# Reworking a two-helix minibinder against the chaperone RbcX

## The starting design and how it sits

The target is RbcX from Cyanophyceae, a chaperone that helps assemble the enzyme RuBisCO. The sequence used here may be one domain of it.

Target sequence: MYPKQVAAETAKVLQSYLTYQAIKTIIAQLAETNPPMALWLTEYSSGNKVQDGEAYLQGLMLEHKDLVIRILEVRENLAEQVLDFLPEMVRQNLQQSGLHNRRQLLERLTRSLPPDSDTPNSNIS

The binder is a minibinder of 63 residues, built mainly from two helices joined by a short loop.

Starting binder sequence: MSEEEKEELRKMLIIFFLMIARILLEFLSDMIPEDSPFYKKAKKLKDKAEEMIEEIEEELEEQ

A model of the two together, with the target as the first chain:
């Protein structure tokens, strides 16, 4: 398995899990507002369907476009929460590992970013 | 850059992206119940990422 494949598979696992969590959220909301639909969606979600979140949503789109939109909105909110924590998780991991190569990598990557104050003696502008 | 410096940078970039994947997979593994098929997928992939990182780090040390 190549590094690109690990990254792609990781994105798929994250997306599938967040889709699963979004579906659970919507079922819980429907149980309060539309119990027959909550039951239907629970049955539709049974078995292995939720393991492939994109196929699940494509099939659901054929019958209940509104539910797909709601699921995607919840999933996006969950994804934003993960992304809010990601920079701190990376920073903590690099500090805790103590591995010299990983710290050196961080320094080299930040040095490659365009810094605001990097212009030598542009001084006035 | 020399060819040696280019290869070293490439390996370090690969390690960086593998570390991001490992961190996300560890986060997911902590949230997912152990009897879920999502847990098994996340754990297996995390183990693969860790293994690849270690292999590349050994290559860097041999240089």
């Amino acid at each position: 398995m190549y590094p690109k494949q690990v990254a792609a598979e990781t994105a798929k696992v994250l997306q599938s899990y967040l889709t699963y969590q979004a579906i659970k959220t919507i079922i819980a909301q429907l149980a309060e507002t539309n119990p027959p639909m909550a039951l239907w969606l629970t049955e539709y979600s049974s078995g292995n369907k939720v393991q492939d979140g994109e196929a699940y949503l494509q099939g659901l789109m054929l019958e209940h476009k509104d539910l797909v939109i709601r699921i995607l909105e919840v999933r996006e909110n969950l994804a934003e929460q993960v992304l809010d924590f990601l920079p701190e998780m990376v920073r903590q991991n690099l500090q805790q590992s103590g591995l010299h190569n990983r710290r050196q990598l961080l320094e080299r990557l930040t040095r490659s970013l365009p810094p605001d104050s990097d212009t030598p003696n542009s001084n006035i502008s | 850059m020399s060819e040696e410096e280019k290869e070293e940078l490439r390996k370090m970039l690969i390690i960086f992206f593998l570390m991001i994947a490992r961190i996300l997979l560890e986060f997911l593994s902590d949230m997912i119940p152990e009897d879920s098929p999502f847990y098994k997928k996340a754990k297996k992939l995390k183990d693969k990422a860790e293994e690849m990182i270690e292999e590349i780090e050994e290559e860097l040390e041999e240089q």

Helix 1 of the binder supplies much of the modelled interface. Its Leu18 lies against Pro3 and Val6 of the target, while Ala21, Leu24 and Leu25 meet Thr10. Leu28 reaches Leu14 and Tyr17. Further round the same helix, Ile23 sits among Met89, Val90 and Asn93, with Phe27 also on Met89, and Arg22 hydrogen-bonds to Asn93. On helix 2, Phe38 covers Ser16, Tyr17, Tyr20 and Gln51, Leu45 lies over Met1, Val6, Glu9 and Thr10, and Met52 touches Tyr2, Pro3 and Val6. The surface to be covered is therefore largely nonpolar, with a few polar groups among the greasy ones.

Both the structures and the effects on binding described here are computed, and no experiment has yet tested them. Each variant below is compared with the template, meaning the best design so far.

## L25H and E57L

This variant carries L25H and E57L, and computed binding goes down. The template is unchanged. In the template, Leu25 on helix 1 rests against target Thr10, and Glu57, far along helix 2, only grazes Leu99, Asn101 and Arg102. The model finds no reliable placement for the variant, so its new contacts cannot be read. Histidine is more polar than leucine, which may suit this largely nonpolar face poorly, but the two replacements are not separated.

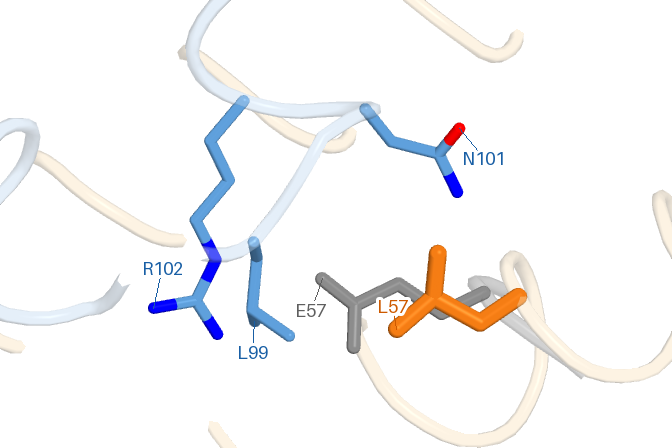
Close-up of E57L near target Leu99, Asn101 and Arg102, with the old side chain gray, the new one orange, the target's residues blue, and the variant laid onto the earlier design's pose. Only one of the repeated predictions is pictured each time, with dashes for its possible hydrogen bonds; the text goes by what most predictions agree on, which may be fewer bonds.

## L13K and I53K

With L13K on helix 1 and I53K on helix 2, computed binding drops, and the template stays as it is. Neither Leu13 nor Ile53 has a lasting contact with the target, and the variant again has no dependable modelled pose. Contacts therefore don't explain the loss. One possibility is that trading two nonpolar side chains for charged ones disturbs the binder itself.

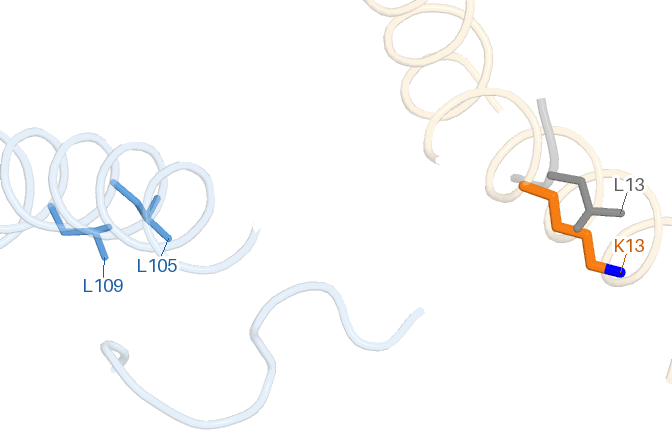
Close-up of L13K, with target residues Leu105 and Leu109.

## K44Y and M52L

Helix 2 takes both K44Y and M52L here, and computed binding goes up, so this variant becomes the template. Lys44 has no steady partner on the target, and Tyr44 makes only a light touch on Met1. Met52 lies on Tyr2, Pro3 and Val6, whereas Leu52 keeps only Pro3. Elsewhere, the backbone of binder Met31 gains a hydrogen bond to target Tyr17, Lys41 reaches Val13, and Leu45 lets go of Thr10. These modest shifts don't clearly account for the gain, and neither replacement can be credited alone.

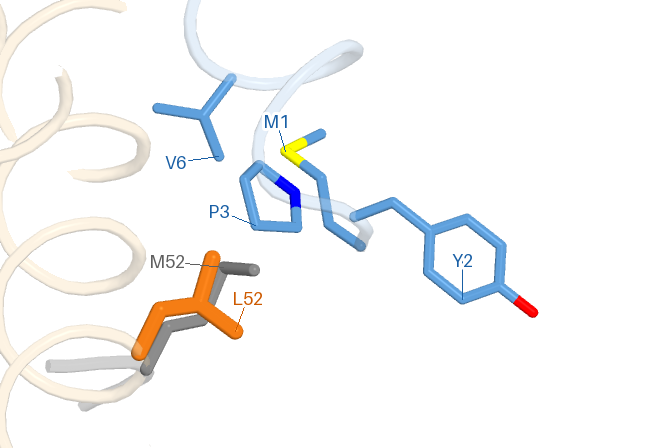
Close-up of M52L beside target Met1, Tyr2, Pro3 and Val6.

## F38I and L45Y

The next pair is F38I and L45Y, both on helix 2. Computed binding holds about level, and the template is kept. Phe38 covers Ser16, Tyr17 and Tyr20, but Ile38 holds only Ser16. Tyr45 keeps the contacts of Leu45 with Met1 and Glu9 while exchanging Val13 for Val6. Binder Leu25 and Leu28 both pick up Val13, but Leu24 loses Leu86 and the Met31 backbone hydrogen bond to Tyr17 disappears. These gains and losses may roughly cancel.

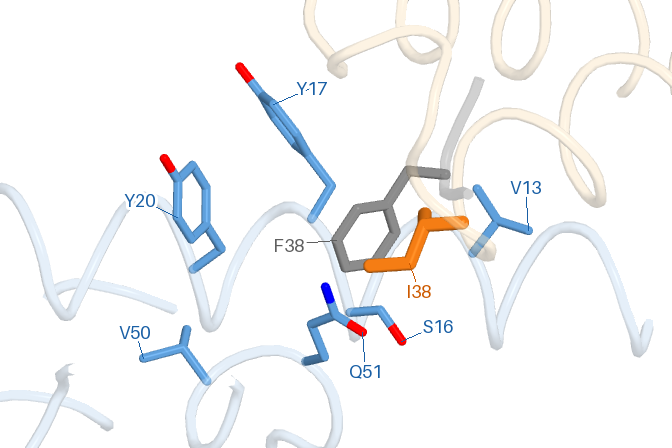
Close-up of F38I, with target residues Val13, Ser16, Tyr17, Tyr20, Val50 and Gln51.

## L13E and L28I

Combining L13E and L28I on helix 1 sends computed binding down, leaving the template in place. Ile28 keeps the same partners as Leu28, Leu14 and Tyr17, and position 13 has no steady target contact before or after. Leu25 gains Val13 and Phe38 gains Val50, while the Met31 backbone hydrogen bond to Tyr17 is lost. The charge introduced at position 13 is a plausible burden, as it was with lysine there, but this pair does not isolate it.

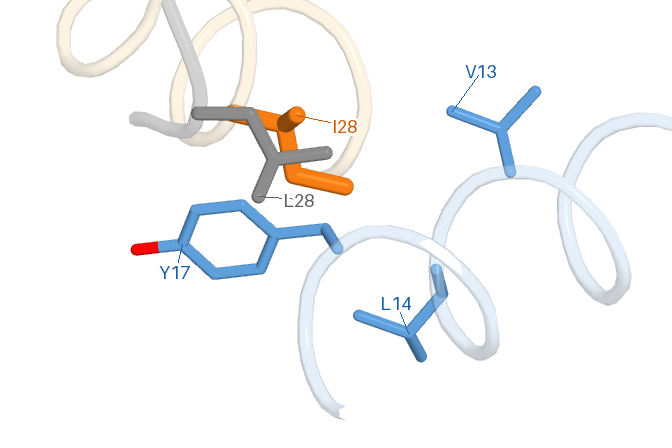
Close-up of L28I against target Val13, Leu14 and Tyr17.

## I14D and L45Y

Here I14D on helix 1 joins L45Y on helix 2. Computed binding rises, and the template now carries both. Asp14 still lies against Pro3, as Ile14 does. Tyr45 keeps Met1 and Glu9 but gives up Val13, which Leu25 now contacts. Phe16 also reaches Leu106 and Phe38 reaches Gln51, while the Met31 backbone hydrogen bond to Tyr17 goes. Tyrosine combines an aromatic ring with a polar hydroxyl, which may suit a spot shared by a nonpolar Met1 and a charged Glu9, though the benefit can't be divided between the two replacements.

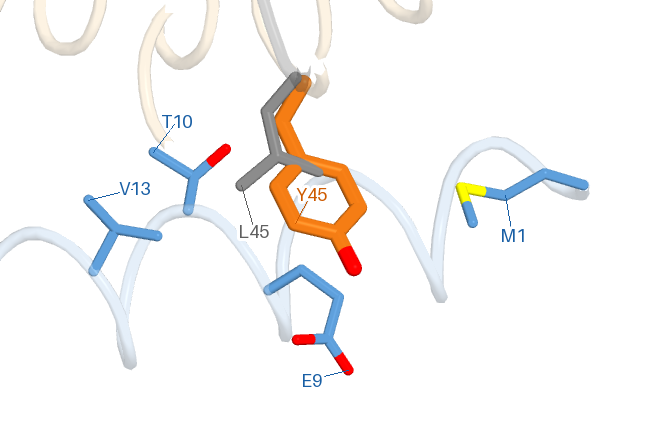
Close-up of L45Y, with target residues Met1, Glu9, Thr10 and Val13.

## A42G and I53L

Two small changes on helix 2, A42G and I53L, cut computed binding sharply, and the template stands. Ala42 lies at the edge of Val13, and Ile53 just reaches Arg102. No trustworthy pose emerges for the variant, so the fate of either contact is unknown. Glycine has no side chain to offer Val13, whereas leucine matches isoleucine in size and polarity. That hints at position 42, but the model does not test it alone.

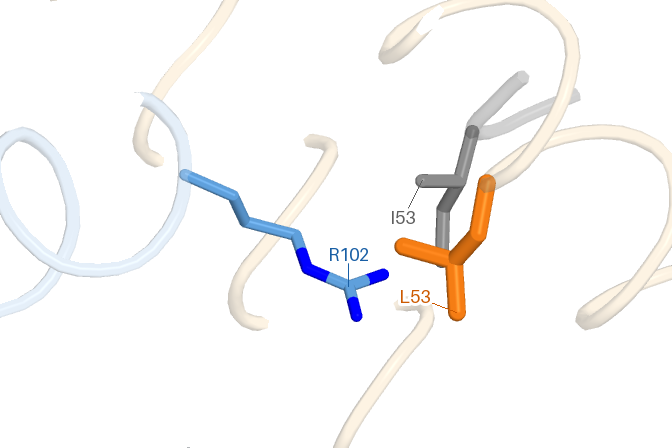
Close-up of I53L near target Arg102.

## R22E and L52M

Reversing a charge with R22E, alongside L52M, leaves computed binding about where it was, and the template is not replaced. Arg22 on helix 1 hydrogen-bonds to Asn93, whereas Glu22 forms a salt bridge with target Arg102. On helix 2, Met52 keeps Pro3 and Val6 and exchanges Met1 for Tyr2. One polar interaction taking the place of another may explain the even result, and leucine and methionine are both sizeable nonpolar side chains.

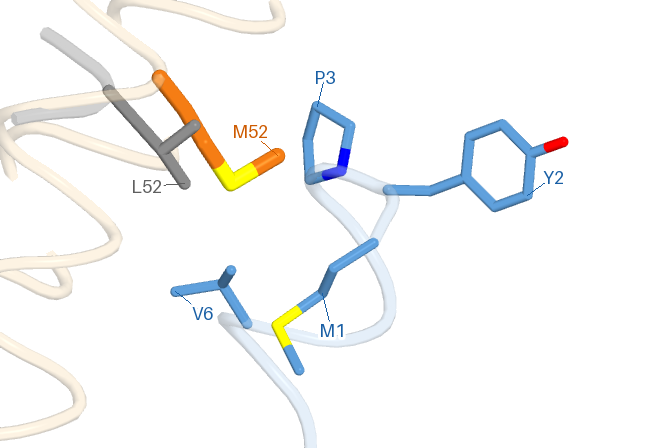
Close-up of L52M, with target residues Met1, Tyr2, Pro3 and Val6.

## Y45L and L52A

This variant puts leucine back with Y45L and adds L52A. Computed binding falls, so neither goes forward. Leu45 holds Met1 and Glu9 and regains Val13, while Leu25 loses its own contact with Val13. Leu52 spans Met1, Pro3 and Val6, but Ala52 has no steady partner on the target. The short alanine side chain probably leaves that nonpolar patch uncovered, although the change at position 45 may also contribute.

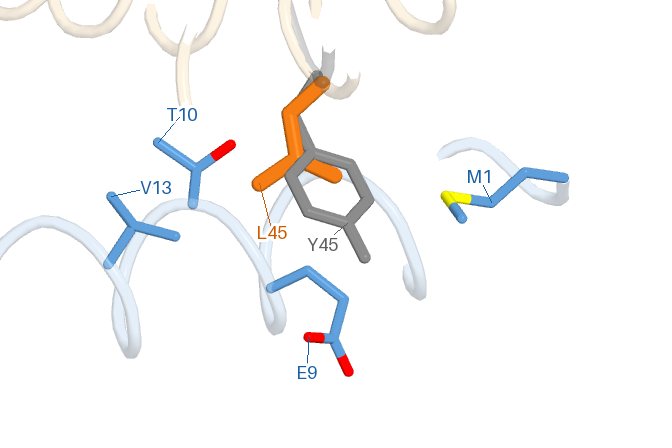
Close-up of Y45L, with target residues Met1, Glu9, Thr10 and Val13.

## L24F, I53Q and L60I

Three replacements come together here: L24F on helix 1, with I53Q and L60I on helix 2. Computed binding falls steeply, and the template remains. Phe24 keeps Leu86 and adds Leu14 and Val82, so the local contact actually grows. Gln53 loses the faint touch on Arg102, and position 60 meets nothing on the target either way. Tyr45 gains Val13, but Phe16 loses Leu106, Met19 loses Arg102, and Arg22 loses its hydrogen bond to Asn93. The larger ring at position 24 may crowd its surroundings, but the model can't assign the loss to any one change.

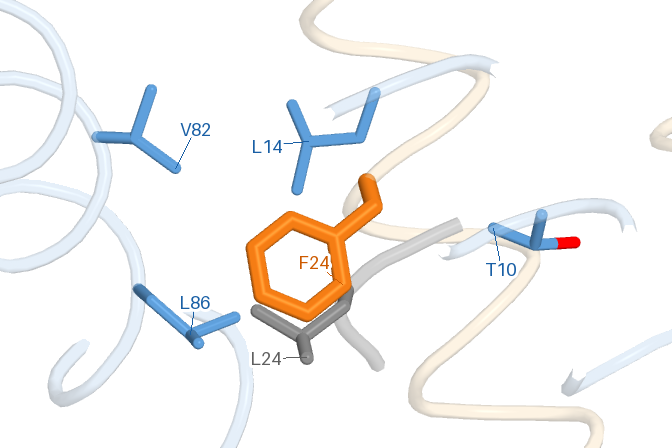
Close-up of L24F among target Thr10, Leu14, Val82 and Leu86.

## I23A, L28I and F38I

With I23A and L28I on helix 1 and F38I on helix 2, computed binding climbs steeply, and all three enter the template. Ala23 keeps the contacts of Ile23 with Met89, Val90 and Asn93 despite its smaller size. Ile28 holds Leu14 and Tyr17 and adds Val13. Ile38 keeps Ser16, Tyr17 and Tyr20 but gives up Val50 and Gln51. Around them, Arg22 settles against Asn93, and Phe27 and Met31 both reach Tyr17, at the cost of outlying contacts from Met12, Phe16 and Met19 to Arg108, Leu106 and Arg102. Smaller side chains at 23 and 38 may allow a closer fit, but the shares of the three replacements remain unknown.

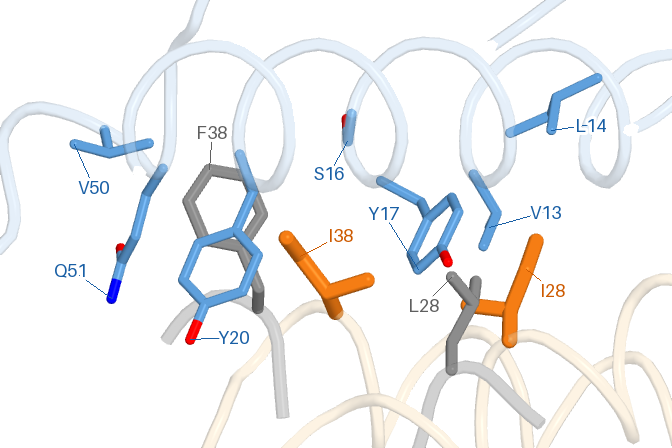
Close-up of F38I and L28I, with target residues Val13, Leu14, Ser16, Tyr17, Tyr20, Val50 and Gln51.

## L18K, L25F and I38V

L18K, L25F and I38V touch three contact positions at once. Computed binding plunges, and the template is retained. Leu18 rests on Pro3 and Val6, Leu25 on Thr10 and Val13, and Ile38 on Ser16, Tyr17 and Tyr20. The variant has no pose reliable enough to show what replaces these contacts. A charged lysine facing nonpolar Pro3 and Val6 is one likely problem, though the other two changes could share the blame.

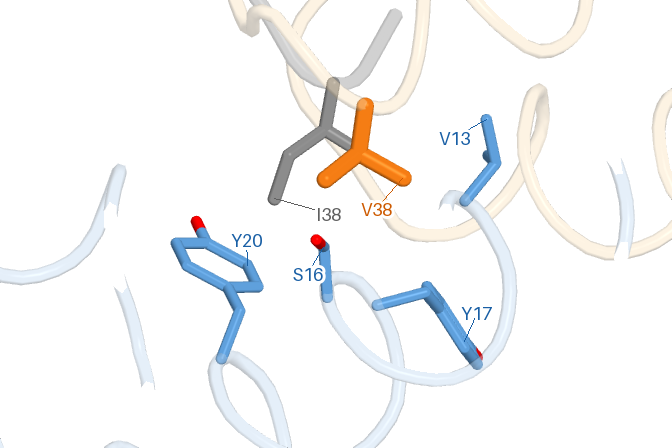
Close-up of I38V, with target residues Val13, Ser16, Tyr17 and Tyr20 and the variant laid onto the earlier design's pose.

## L25M and I28W

Changing neighbouring contacts on helix 1 with L25M and I28W brings a large fall in computed binding. The template does not move. Leu25 meets Thr10 and Val13, and Ile28 meets Val13, Leu14 and Tyr17. Once more the modelled placement is too uncertain to interpret. Tryptophan is far bulkier than isoleucine and may not fit where Ile28 sits, but methionine at 25 is not cleared.

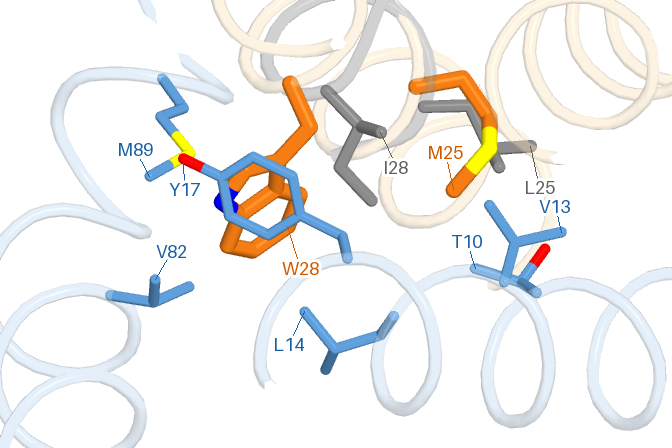
Close-up of I28W and L25M, with target residues Thr10, Val13, Leu14, Tyr17, Val82 and Met89 and the variant laid onto the earlier design's pose.

## L18W and A23Y

L18W and A23Y each put a large aromatic side chain on helix 1, and computed binding drops a long way. The template holds. Leu18 covers Pro3 and Val6, and Ala23 nestles against Met89, Val90 and Asn93. The variant yields no convincing pose. Excess bulk is the simplest inference, particularly where tyrosine replaces the small alanine, but either position could be responsible.

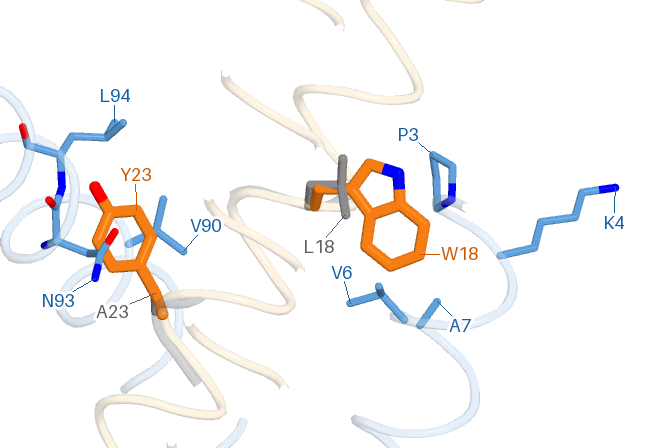
Close-up of L18W and A23Y, with target residues Pro3, Lys4, Val6, Ala7, Val90, Asn93 and Leu94 and the variant laid onto the earlier design's pose.

## F27W and K48F

F27W on helix 1 and K48F on helix 2 together lower computed binding, and the template is kept. Trp27 retains Tyr17 and Met89 and adds Val82 and Phe85. Phe48 exchanges the lysine's contact with Met1 for one with Val6, and Leu24 gains Met89. The contacts look richer, not poorer, so they don't explain the loss.

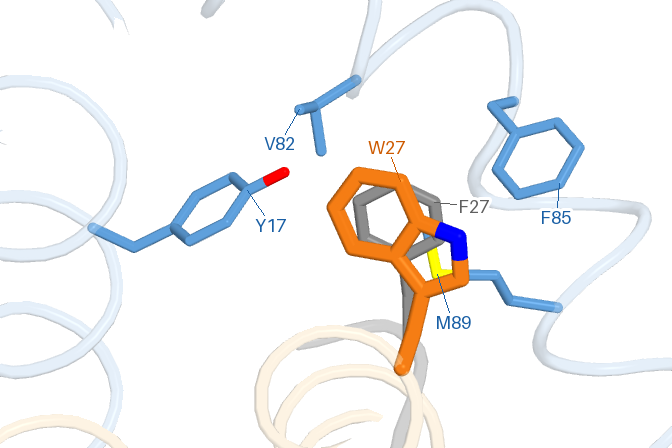
Close-up of F27W, with target residues Tyr17, Val82, Phe85 and Met89.

## I20L and F27S

Pairing I20L with F27S, both on helix 1, weakens computed binding, and the template carries on. Leu20 keeps Leu86 and adds Val90, but Ser27 loses both Tyr17 and Met89. The whole pose shifts: Phe16 moves onto Val90 and Leu94, Met19 leaves Leu94, and Arg22 loses its hydrogen bond and packing with Asn93. Serine is small and polar, so it probably can't replace the phenylalanine's nonpolar contact.

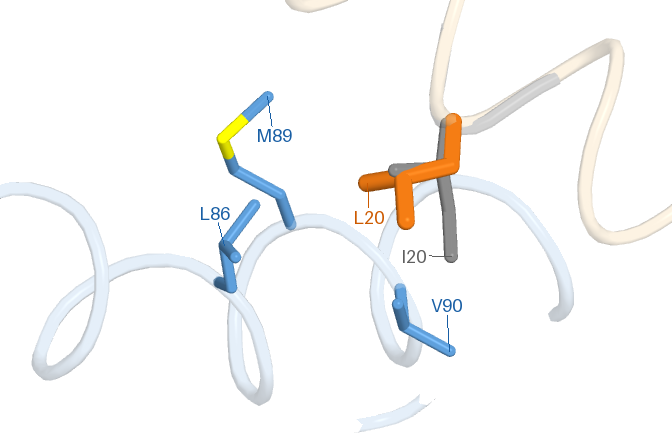
Close-up of I20L, with target residues Leu86, Met89 and Val90 and the old binder laid onto the new pose.

## I20V and E54N

For I20V on helix 1 with E54N on helix 2, computed binding barely changes, and the template stays. Val20 exchanges the isoleucine's contact with Leu86 for one with Val90, while position 54 has no steady target contact with either residue. Both side chains at 20 are nonpolar and similar in size, which fits the flat result.

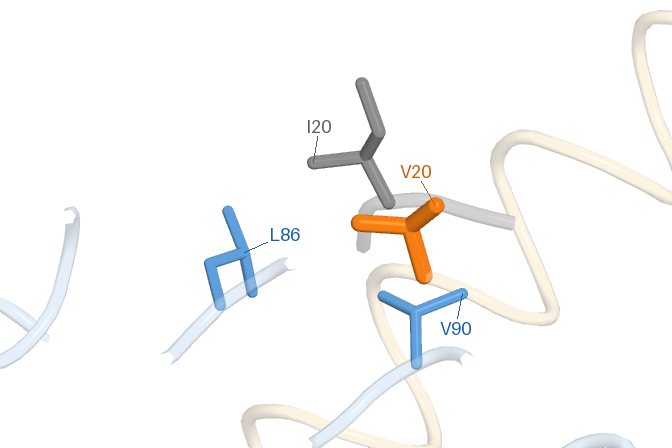
Close-up of I20V, with target residues Leu86 and Val90.

## A23M and L24D

A23M and L24D sit side by side on helix 1, and computed binding collapses. Neither is carried forward. Ala23 touches Met89, Val90 and Asn93, and Leu24 lightly meets Thr10, Val82 and Met89. The variant can't be placed with confidence. A negative charge near Val82 and Met89 is a likely handicap, and methionine is much larger than alanine, but the pair leaves their effects entangled.

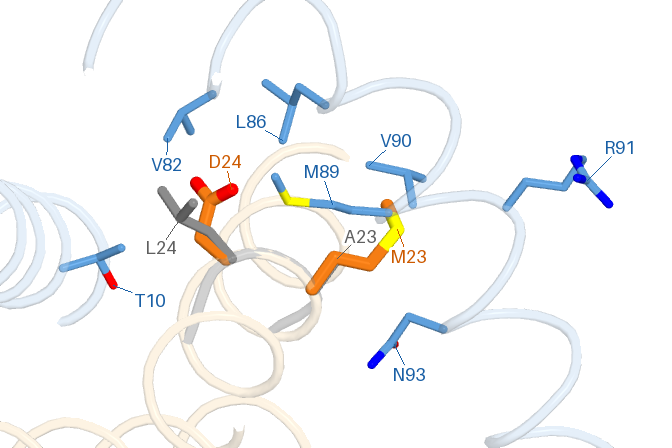
Close-up of A23M and L24D, with target residues Thr10, Val82, Leu86, Met89, Val90, Arg91 and Asn93 and the variant laid onto the earlier design's pose.

## The final design

The best design overall is the template formed by I23A, L28I and F38I, which also carries K44Y, M52L, I14D and L45Y. Its computed binding is far above that of the starting design, and its modelled interface is confident.

Final binder sequence: MSEEEKEELRKMLDIFFLMIARALLEFISDMIPEDSPIYKKAKYYKDKAEELIEEIEEELEEQ

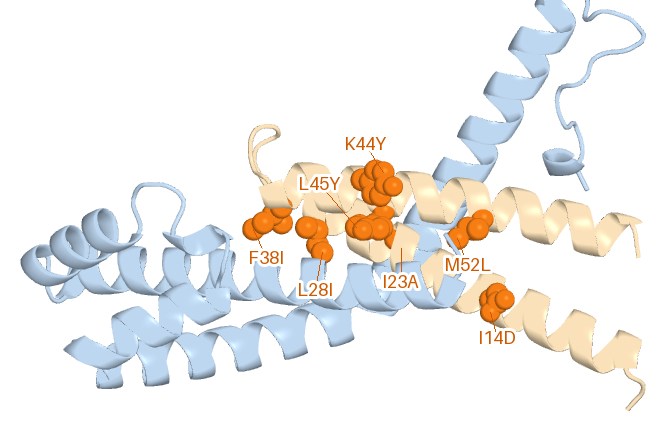
The whole final complex, with the target pale blue, the binder pale orange, and the side chains that differ from the start shown as orange spheres.

## What this target wants from a binder

The predictions favor a nonpolar stripe along helix 1, fitted closely rather than filled with bulk. Leu18 over Pro3 and Val6, Leu25 over Thr10 and Val13, and Ile28 over Val13, Leu14 and Tyr17 form its centre. Every replacement tried at 18 or 25 belongs to a losing variant, as does tryptophan at 28, though always in company. Alanine at 23 suits the Met89, Val90 and Asn93 surface in the best design, while tyrosine and methionine there appear only in steep losses. Phenylalanine at 27 is worth keeping against Tyr17 and Met89, and position 20 seems to accept valine.

On helix 2, the predictions favor isoleucine at 38 near Ser16, Tyr17 and Tyr20, tyrosine at 45 beside Met1 and Glu9, and a sizeable nonpolar side chain at 52 near Pro3. Leucine and methionine both serve at 52, while alanine loses the contact. Polar groups have a place at the rim: Asp14 is compatible with Pro3, and Arg22 can bond to Asn93.

What to avoid, with the caution that paired edits require, is charge within the nonpolar stripe, large aromatic rings at 18, 23 or 28, and casual changes at 13 and 53. Those last two positions have little or no contact with the target, yet every variant that alters them loses computed binding. More contacts are not a sufficient goal either, since variants with phenylalanine at 24 or tryptophan at 27 gain local contacts and still fare worse.